Scientist: A loop phenylalanine stands out at this site on a phosphotyrosine protein phosphatase I domain-containing protein from unclassified Candidatus Rokubacteria.

The target is: MNFLFVCTGNVSRSPAAEAVFQDLTSGRYGIRSAGISRFCPRPLSRDDVGWADVVAVMEGDHRAFIVERWPDAASKVRVLEIEDRYHRHDPVLLRLLEAKLGTLLAEIEGGGMIGT

The starting antibody Fv is: VH: EVQLVESGGGLVQPGGSLRLSCAASGFTFKYNSINWVRQAPGKGLEWVGEIIDVQGYLTTHYAESVKGRFTISRDDSKNSLYLQMNSLKTEDTAVYYCAREQDFIMRPRSGGGYFDPWGQGTTVTVSS VL: DIVMTQTPLSLSVTPGQPASISCKSSQSLDDDVWPIQLNWVLQKPGQSPQRLIYEVSNRDSGVPDRFSGSGSGTDFTLKISRVEAEDVGVYYCMQSQKGWTFGQGTKLEIK

Computed backbone of the complex, before any changes:
Amino acid sequence: MNFLFVCTGNVSRSPAAEAVFQDLTSGRYGIRSAGISRFCPRPLSRDDVGWADVVAVMEGDHRAFIVERWPDAASKVRVLEIEDRYHRHDPVLLRLLEAKLGTLLAEIEGGGMIGT
Amino acid sequence: EVQLVESGGGLVQPGGSLRLSCAASGFTFKYNSINWVRQAPGKGLEWVGEIIDVQGYLTTHYAESVKGRFTISRDDSKNSLYLQMNSLKTEDTAVYYCAREQDFIMRPRSGGGYFDPWGQGTTVTVSS
Amino acid sequence: DIVMTQTPLSLSVTPGQPASISCKSSQSLDDDVWPIQLNWVLQKPGQSPQRLIYEVSNRDSGVPDRFSGSGSGTDFTLKISRVEAEDVGVYYCMQSQKGWTFGQGTKLEIK
Repeated sequence: MNFLFVCTGNVSRSPAAEAVFQDLTSGRYGIRSAGISRFCPRPLSRDDVGWADVVAVMEGDHRAFIVERWPDAASKVRVLEIEDRYHRHDPVLLRLLEAKLGTLLAEIEGGGMIGT
Repeated sequence: EVQLVESGGGLVQPGGSLRLSCAASGFTFKYNSINWVRQAPGKGLEWVGEIIDVQGYLTTHYAESVKGRFTISRDDSKNSLYLQMNSLKTEDTAVYYCAREQDFIMRPRSGGGYFDPWGQGTTVTVSS
Repeated sequence: DIVMTQTPLSLSVTPGQPASISCKSSQSLDDDVWPIQLNWVLQKPGQSPQRLIYEVSNRDSGVPDRFSGSGSGTDFTLKISRVEAEDVGVYYCMQSQKGWTFGQGTKLEIK
């Protein structure tokens, strides 16, 4: 199962999400991060969207960007609602990500696992 | 009250060097896309280069006519942008402007594709 | 660098009549992720350029609906359904897909 984390700049929120999720899952899943700014370090690609089973974005505008271009991806997009106000290593951002990604992981693993 | 002011223009011989400065007021260069554009006497506008700052991730790009000779740099402590021009040619004679690209990051449909503000320009003359 | 070629370089139009300006790029401006960065600007006499159209077909705020843009790949068009006296000036297409490149300009005059 492959997870893609998307923010605008791919400098703070999506790389932090990638790192936090790597720790939460102990490397059990495929993980990438990307940005919707064309000038960011890792610009979002069509291959990333196709590769991902779950696309976790930070804001509604990120979802709108993806769905406008790839309408069939709408069902795999989740909005975390994390504002663009944190440095990459900000402890507040990391705690927020731990909480929100923990909930996402429980939903994904709980929804696919019956009678474990 | 957002303003850009260029300085450092002058007369220089072919093969010489010159450094232009751009100072901002009312905003900071950090996290912005800033461009150098020039206009030769009696000619249209020519883009020279850009420095793009996506949340601290910096890239620079240059027109082919100046690549390898011109370098854009930024000093955040002075809120200043520089254009270092080396190996100057007579065809580099122009008025040089610095200009900010509007809103290119978050809303591509509402931003990008134009400059506001423009500076007043600084004149560079490359002549023997 | 991407070269932008405009045709015609000059137009003389009777008020109320349509006008059309073509812009051709030396490379495709298509992108599979981001909108095409092809813009149209108008420079009125004695003024700085003002944006009319961004991302091929979107009118900037305050631009009348008689202006429309279209195109993809290497071929782009600006249309004015009914030219008015205030539309005089020089029209540029410009791309910001890879750096910035301006077309040569098209001078619009009223005859």

Colleague: All structures and binding effects here are computed, not measured. Binder residues carry HC or LC, for heavy or light chain; the rest are the target's. Numbering runs sequentially along each chain, and the parent sequence is the best design so far.

Scientist: LC Asp60, in CDR-L2, has no steady target contact. Would you expect LC D60A to destabilise the complex?

Colleague: Yes, it is predicted to be greatly destabilised, so the parent sequence stays. The mutant cannot be placed reliably, which the contacts don't explain.

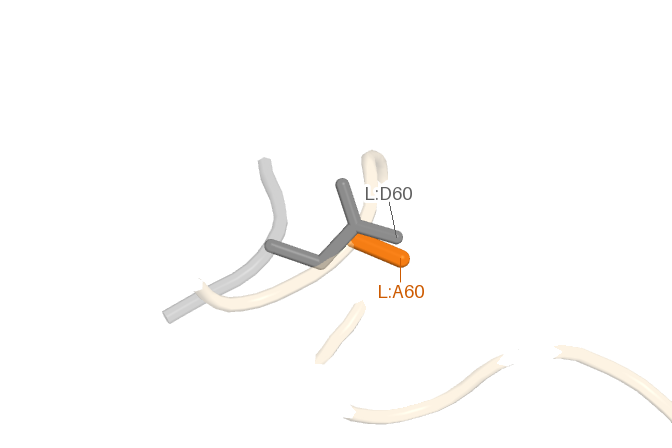
LC D60A on the parent's pose, old side chain gray and new orange, with no target residue (otherwise blue) near enough to draw. In every panel, a dashed line is a polar contact in that particular model; the text goes by what most predictions agree on, which may be fewer bonds.

Scientist: Tell me if HC F29L and G112E with LC D60A and Q97L compromise binding. Only LC Gln97, in CDR-L3, makes steady contact, hydrogen-bonding through its backbone to Arg38.

Colleague: They don't; predicted binding strengthens greatly, and this becomes the parent sequence. LC Leu97 only grazes Arg38, but HC Tyr31 now meets Thr8 and Ser37, and HC Ser33 meets Phe39. That may outweigh contacts CDR-H2 loses with Gly9 and Cys40, though no single edit can be credited.

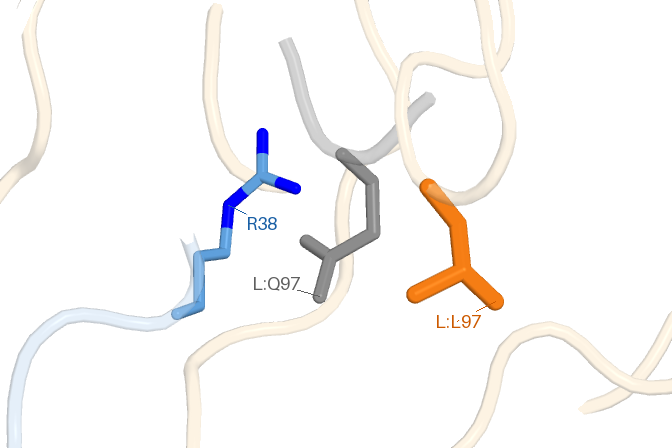
LC Q97L beside Arg38.

Scientist: Is the interaction likely to be reinforced by HC I52T and E101R with LC D32N and V33Y? HC Ile52 and Glu101 touch Phe39. HC Glu101 salt-bridges Arg38, as LC Asp32 does Arg46, and LC Val33 lies against Ser45, Phe65 and Trp70.

Colleague: No, it is predicted to be severely undermined, and no reliable pose emerges. Removing acidic partners from both arginines is one plausible cause.

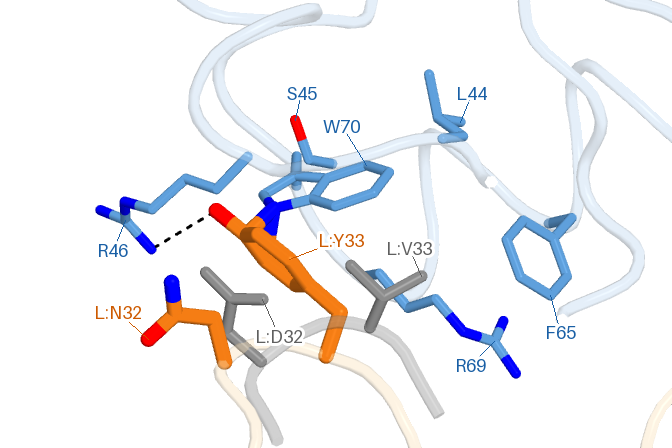
LC V33Y and D32N near Arg46, Phe65 and Trp70.

Scientist: HC Ile105, in CDR-H3, rests on Ser37. Is HC I105V deleterious to binding?

Colleague: No, it is predicted to be about neutral, and isn't kept. Valine touches Thr8, Ile36 and Ser37, so the extra methyl group seems dispensable.

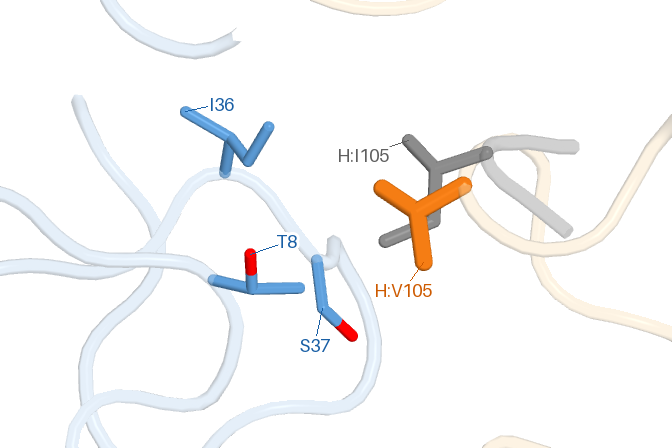
HC I105V beside Thr8, Ile36 and Ser37.

Scientist: HC Gly113, in CDR-H3, makes no lasting contact. Would the HC G113D mutant be preferred over the parent sequence?

Colleague: Yes, it is predicted to bind better and is carried forward. The aspartate makes no lasting contact either, while Arg38 trades a hydrogen bond with LC Gln37 for one with the LC Leu97 backbone. The benefit may be indirect.

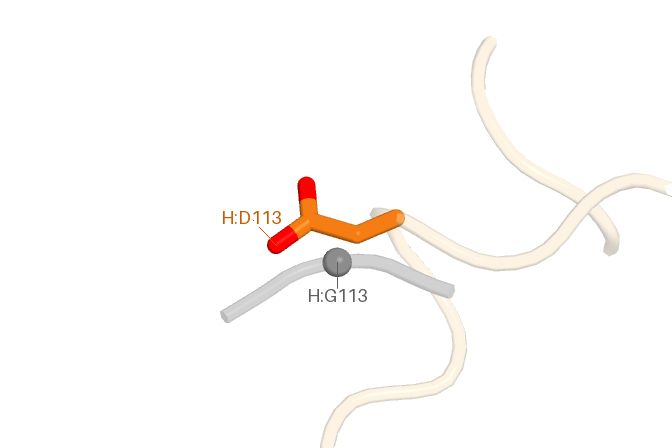
HC G113D, with no target residue near enough to draw.

Scientist: Would you expect HC Y31H with LC D32L, V33I and S96G to destabilise the complex? HC Tyr31 touches Thr8 and Ser37, LC Asp32 meets Arg46, LC Val33 meets Phe65 and Trp70, and the LC Ser96 backbone bonds to Arg38.

Colleague: Yes, modelled stability falls sharply. The edited LC positions keep their contacts, but HC His31 disengages. Losing tyrosine's packing and the charge beside Arg46 may both matter.

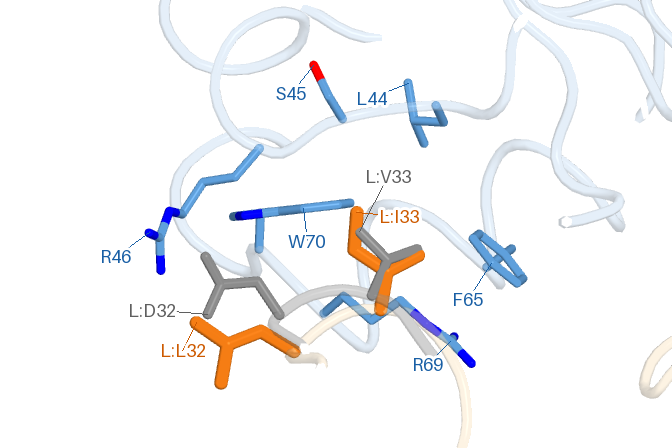
LC V33I and D32L near Arg46, Phe65 and Trp70.

Scientist: In CDR-H3, HC Gln102 skims Phe39, while HC Asp103 hydrogen-bonds to Ser37 and lies against both. Tell me if HC Q102H with D103E compromises binding.

Colleague: Yes, predicted binding is compromised. Glutamate keeps the bond but not the packing with Ser37, and HC Tyr31 and Ser33 lose contacts. Histidine still skims Phe39. The longer acid may displace its neighbours, though its effect isn't isolated.

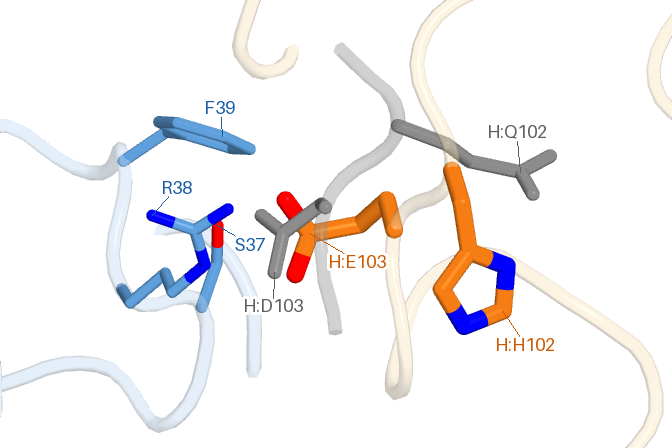
HC D103E and Q102H beside Ser37, Arg38 and Phe39.

Scientist: Is the interaction likely to be reinforced by HC I52M with D103Y? Both existing residues touch Phe39, and HC Asp103 also holds Ser37.

Colleague: No, it is expected to be badly undermined. Both replacements reach Phe39, but tyrosine loses Ser37, suggesting that a bulky ring suits this polar spot poorly.

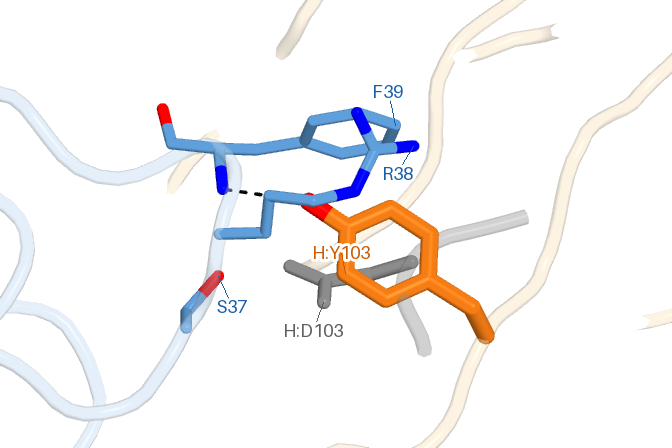
HC D103Y beside Ser37, Arg38 and Phe39.

Scientist: HC Lys30, in CDR-H1, has no steady contact, and the LC Leu97 backbone bonds to Arg38. Is HC K30N with LC L97Q deleterious?

Colleague: No, the pair is predicted to be advantageous and joins the parent sequence. The restored glutamine only brushes Arg38, but HC Tyr31 gains a hydrogen bond to the Gly9 backbone and HC Gln55 meets Val11. A closer fit on that loop may be why.

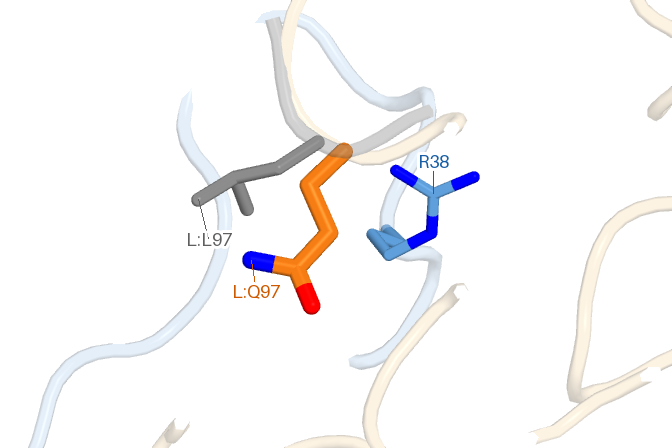
LC L97Q beside Arg38.

Scientist: HC Val54, in CDR-H2, nestles among Gly9, Val11, Phe39 and Cys40. Would the HC V54I mutant be preferred?

Colleague: No, neither is predicted to bind better, so valine stays. Isoleucine keeps the same contacts, probably because it shares valine's beta-branched shape.

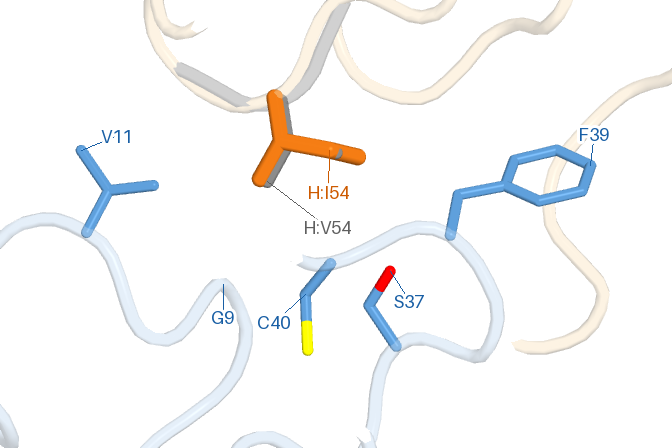
HC V54I among Gly9, Val11, Phe39 and Cys40.

Scientist: Would you expect HC S33A, D103L and F104W with LC Q97S to destabilise the complex? HC Ser33 touches Phe39 and HC Asp103 bonds to Ser37. HC Phe104 grazes Phe65 and Arg69, and LC Gln97 grazes Arg38.

Colleague: Yes, computed stability drops steeply. LC Ser97 gains a backbone bond to Arg38, but HC Ala33 and Trp104 make no steady contact. HC Leu103 lacks a polar side chain for Ser37, which probably contributes.

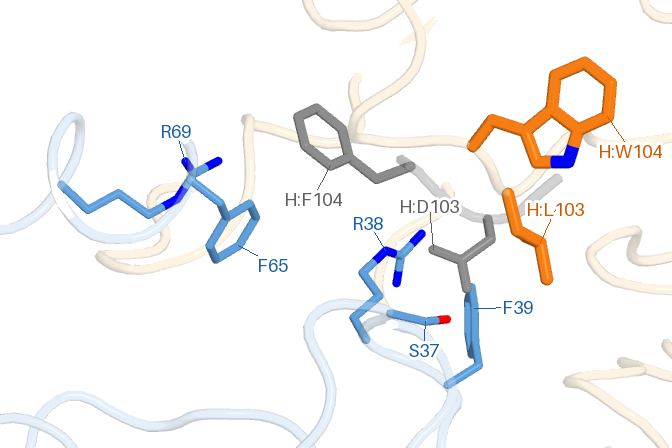
HC D103L and F104W near Ser37, Phe39, Phe65 and Arg69.

Scientist: Tell me if HC S33R and I105N with LC V33L and S96K compromise binding. HC Ser33 meets Phe39, HC Ile105 meets Ile36 and Ser37, LC Val33 meets Phe65 and Trp70, and LC Ser96 bonds to Arg38.

Colleague: Yes, predicted binding is heavily compromised. HC Arg33 brings positive charge close to Arg38, LC Leu33 misses Phe65, and HC Asn105 trades Ser37 for a bond to the Ile36 backbone. LC Lys96 keeps its backbone bond. Repulsion and poorer packing are plausible causes.

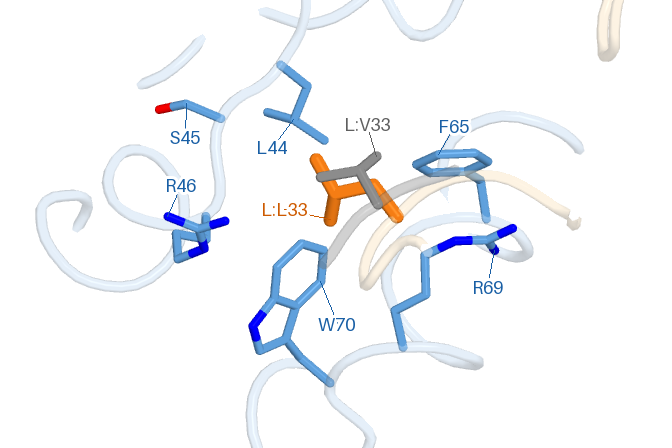
LC V33L near Ser45, Phe65 and Trp70.

Scientist: Is the interaction likely to be reinforced by HC V54L, where valine touches Gly9, Val11, Phe39 and Cys40?

Colleague: No, it is predicted to be undermined. Leucine loses Gly9, and HC Tyr57 leaves Pro41. Since isoleucine is tolerated, branch position probably matters more than size.

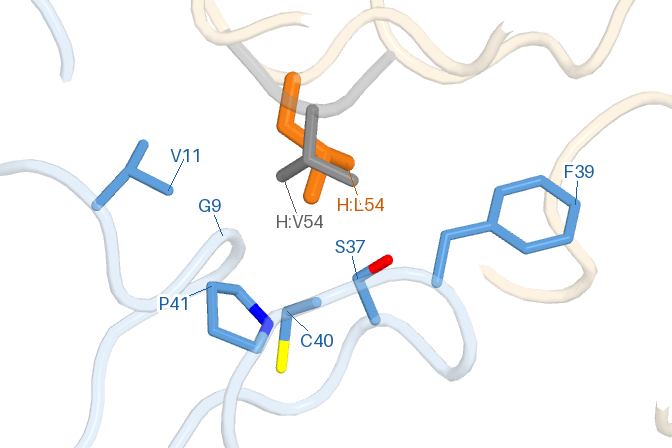
HC V54L among Gly9, Val11, Phe39 and Cys40.

Scientist: LC Val33, in CDR-L1, lies against Phe65 and Trp70, its backbone bonded to Arg69. Is LC V33E deleterious?

Colleague: Yes, it is predicted to be deleterious. Glutamate bonds to the Arg46 backbone but leaves Phe65, and the salt bridge between HC Glu101 and Arg38 disappears. A charge probably suits this aromatic patch poorly.

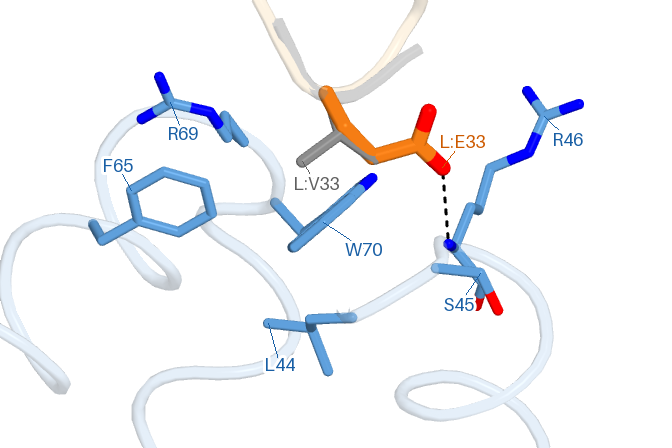
LC V33E near Arg46, Phe65, Arg69 and Trp70.

Scientist: Which design is best overall?

Colleague: The one carrying HC F29L, K30N, G112E and G113D with LC D60A. It is predicted to bind far better than the start, although none of these residues steadily touches the target.

Its sequence is: VH: EVQLVESGGGLVQPGGSLRLSCAASGFTLNYNSINWVRQAPGKGLEWVGEIIDVQGYLTTHYAESVKGRFTISRDDSKNSLYLQMNSLKTEDTAVYYCAREQDFIMRPRSGEDYFDPWGQGTTVTVSS VL: DIVMTQTPLSLSVTPGQPASISCKSSQSLDDDVWPIQLNWVLQKPGQSPQRLIYEVSNRASGVPDRFSGSGSGTDFTLKISRVEAEDVGVYYCMQSQKGWTFGQGTKLEIK

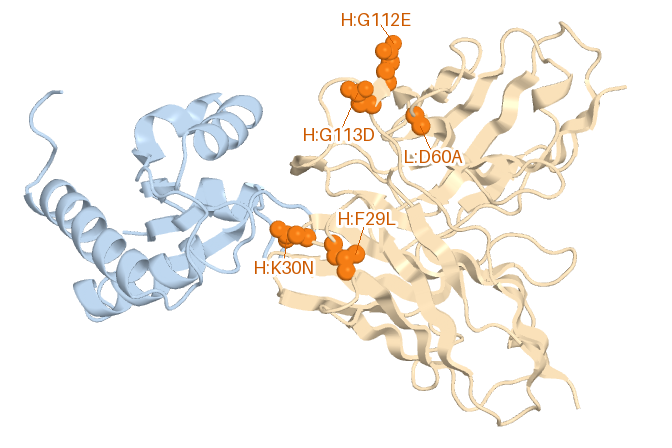
The final complex, target pale blue and binder pale orange, with side chains that differ from the start as orange spheres.

Scientist: What does this target want from a binder?

Colleague: The predictions favor surrounding Phe39 with HC Ser33, HC Ile52 and a beta-branched hydrophobe at HC 54, while HC Tyr31 holds the Gly9 loop. They favor acids facing the arginines, HC Glu101 at Arg38 and LC Asp32 at Arg46, and the short HC Asp103 at Ser37. LC Val33 and Trp34 cover Phe65, and isoleucine or valine serves at HC 105.

They disfavor leucine at HC 54 and glutamate at LC 33. Judging only from combined edits, they also disfavor larger residues at HC 103 and added positive charge near Arg38.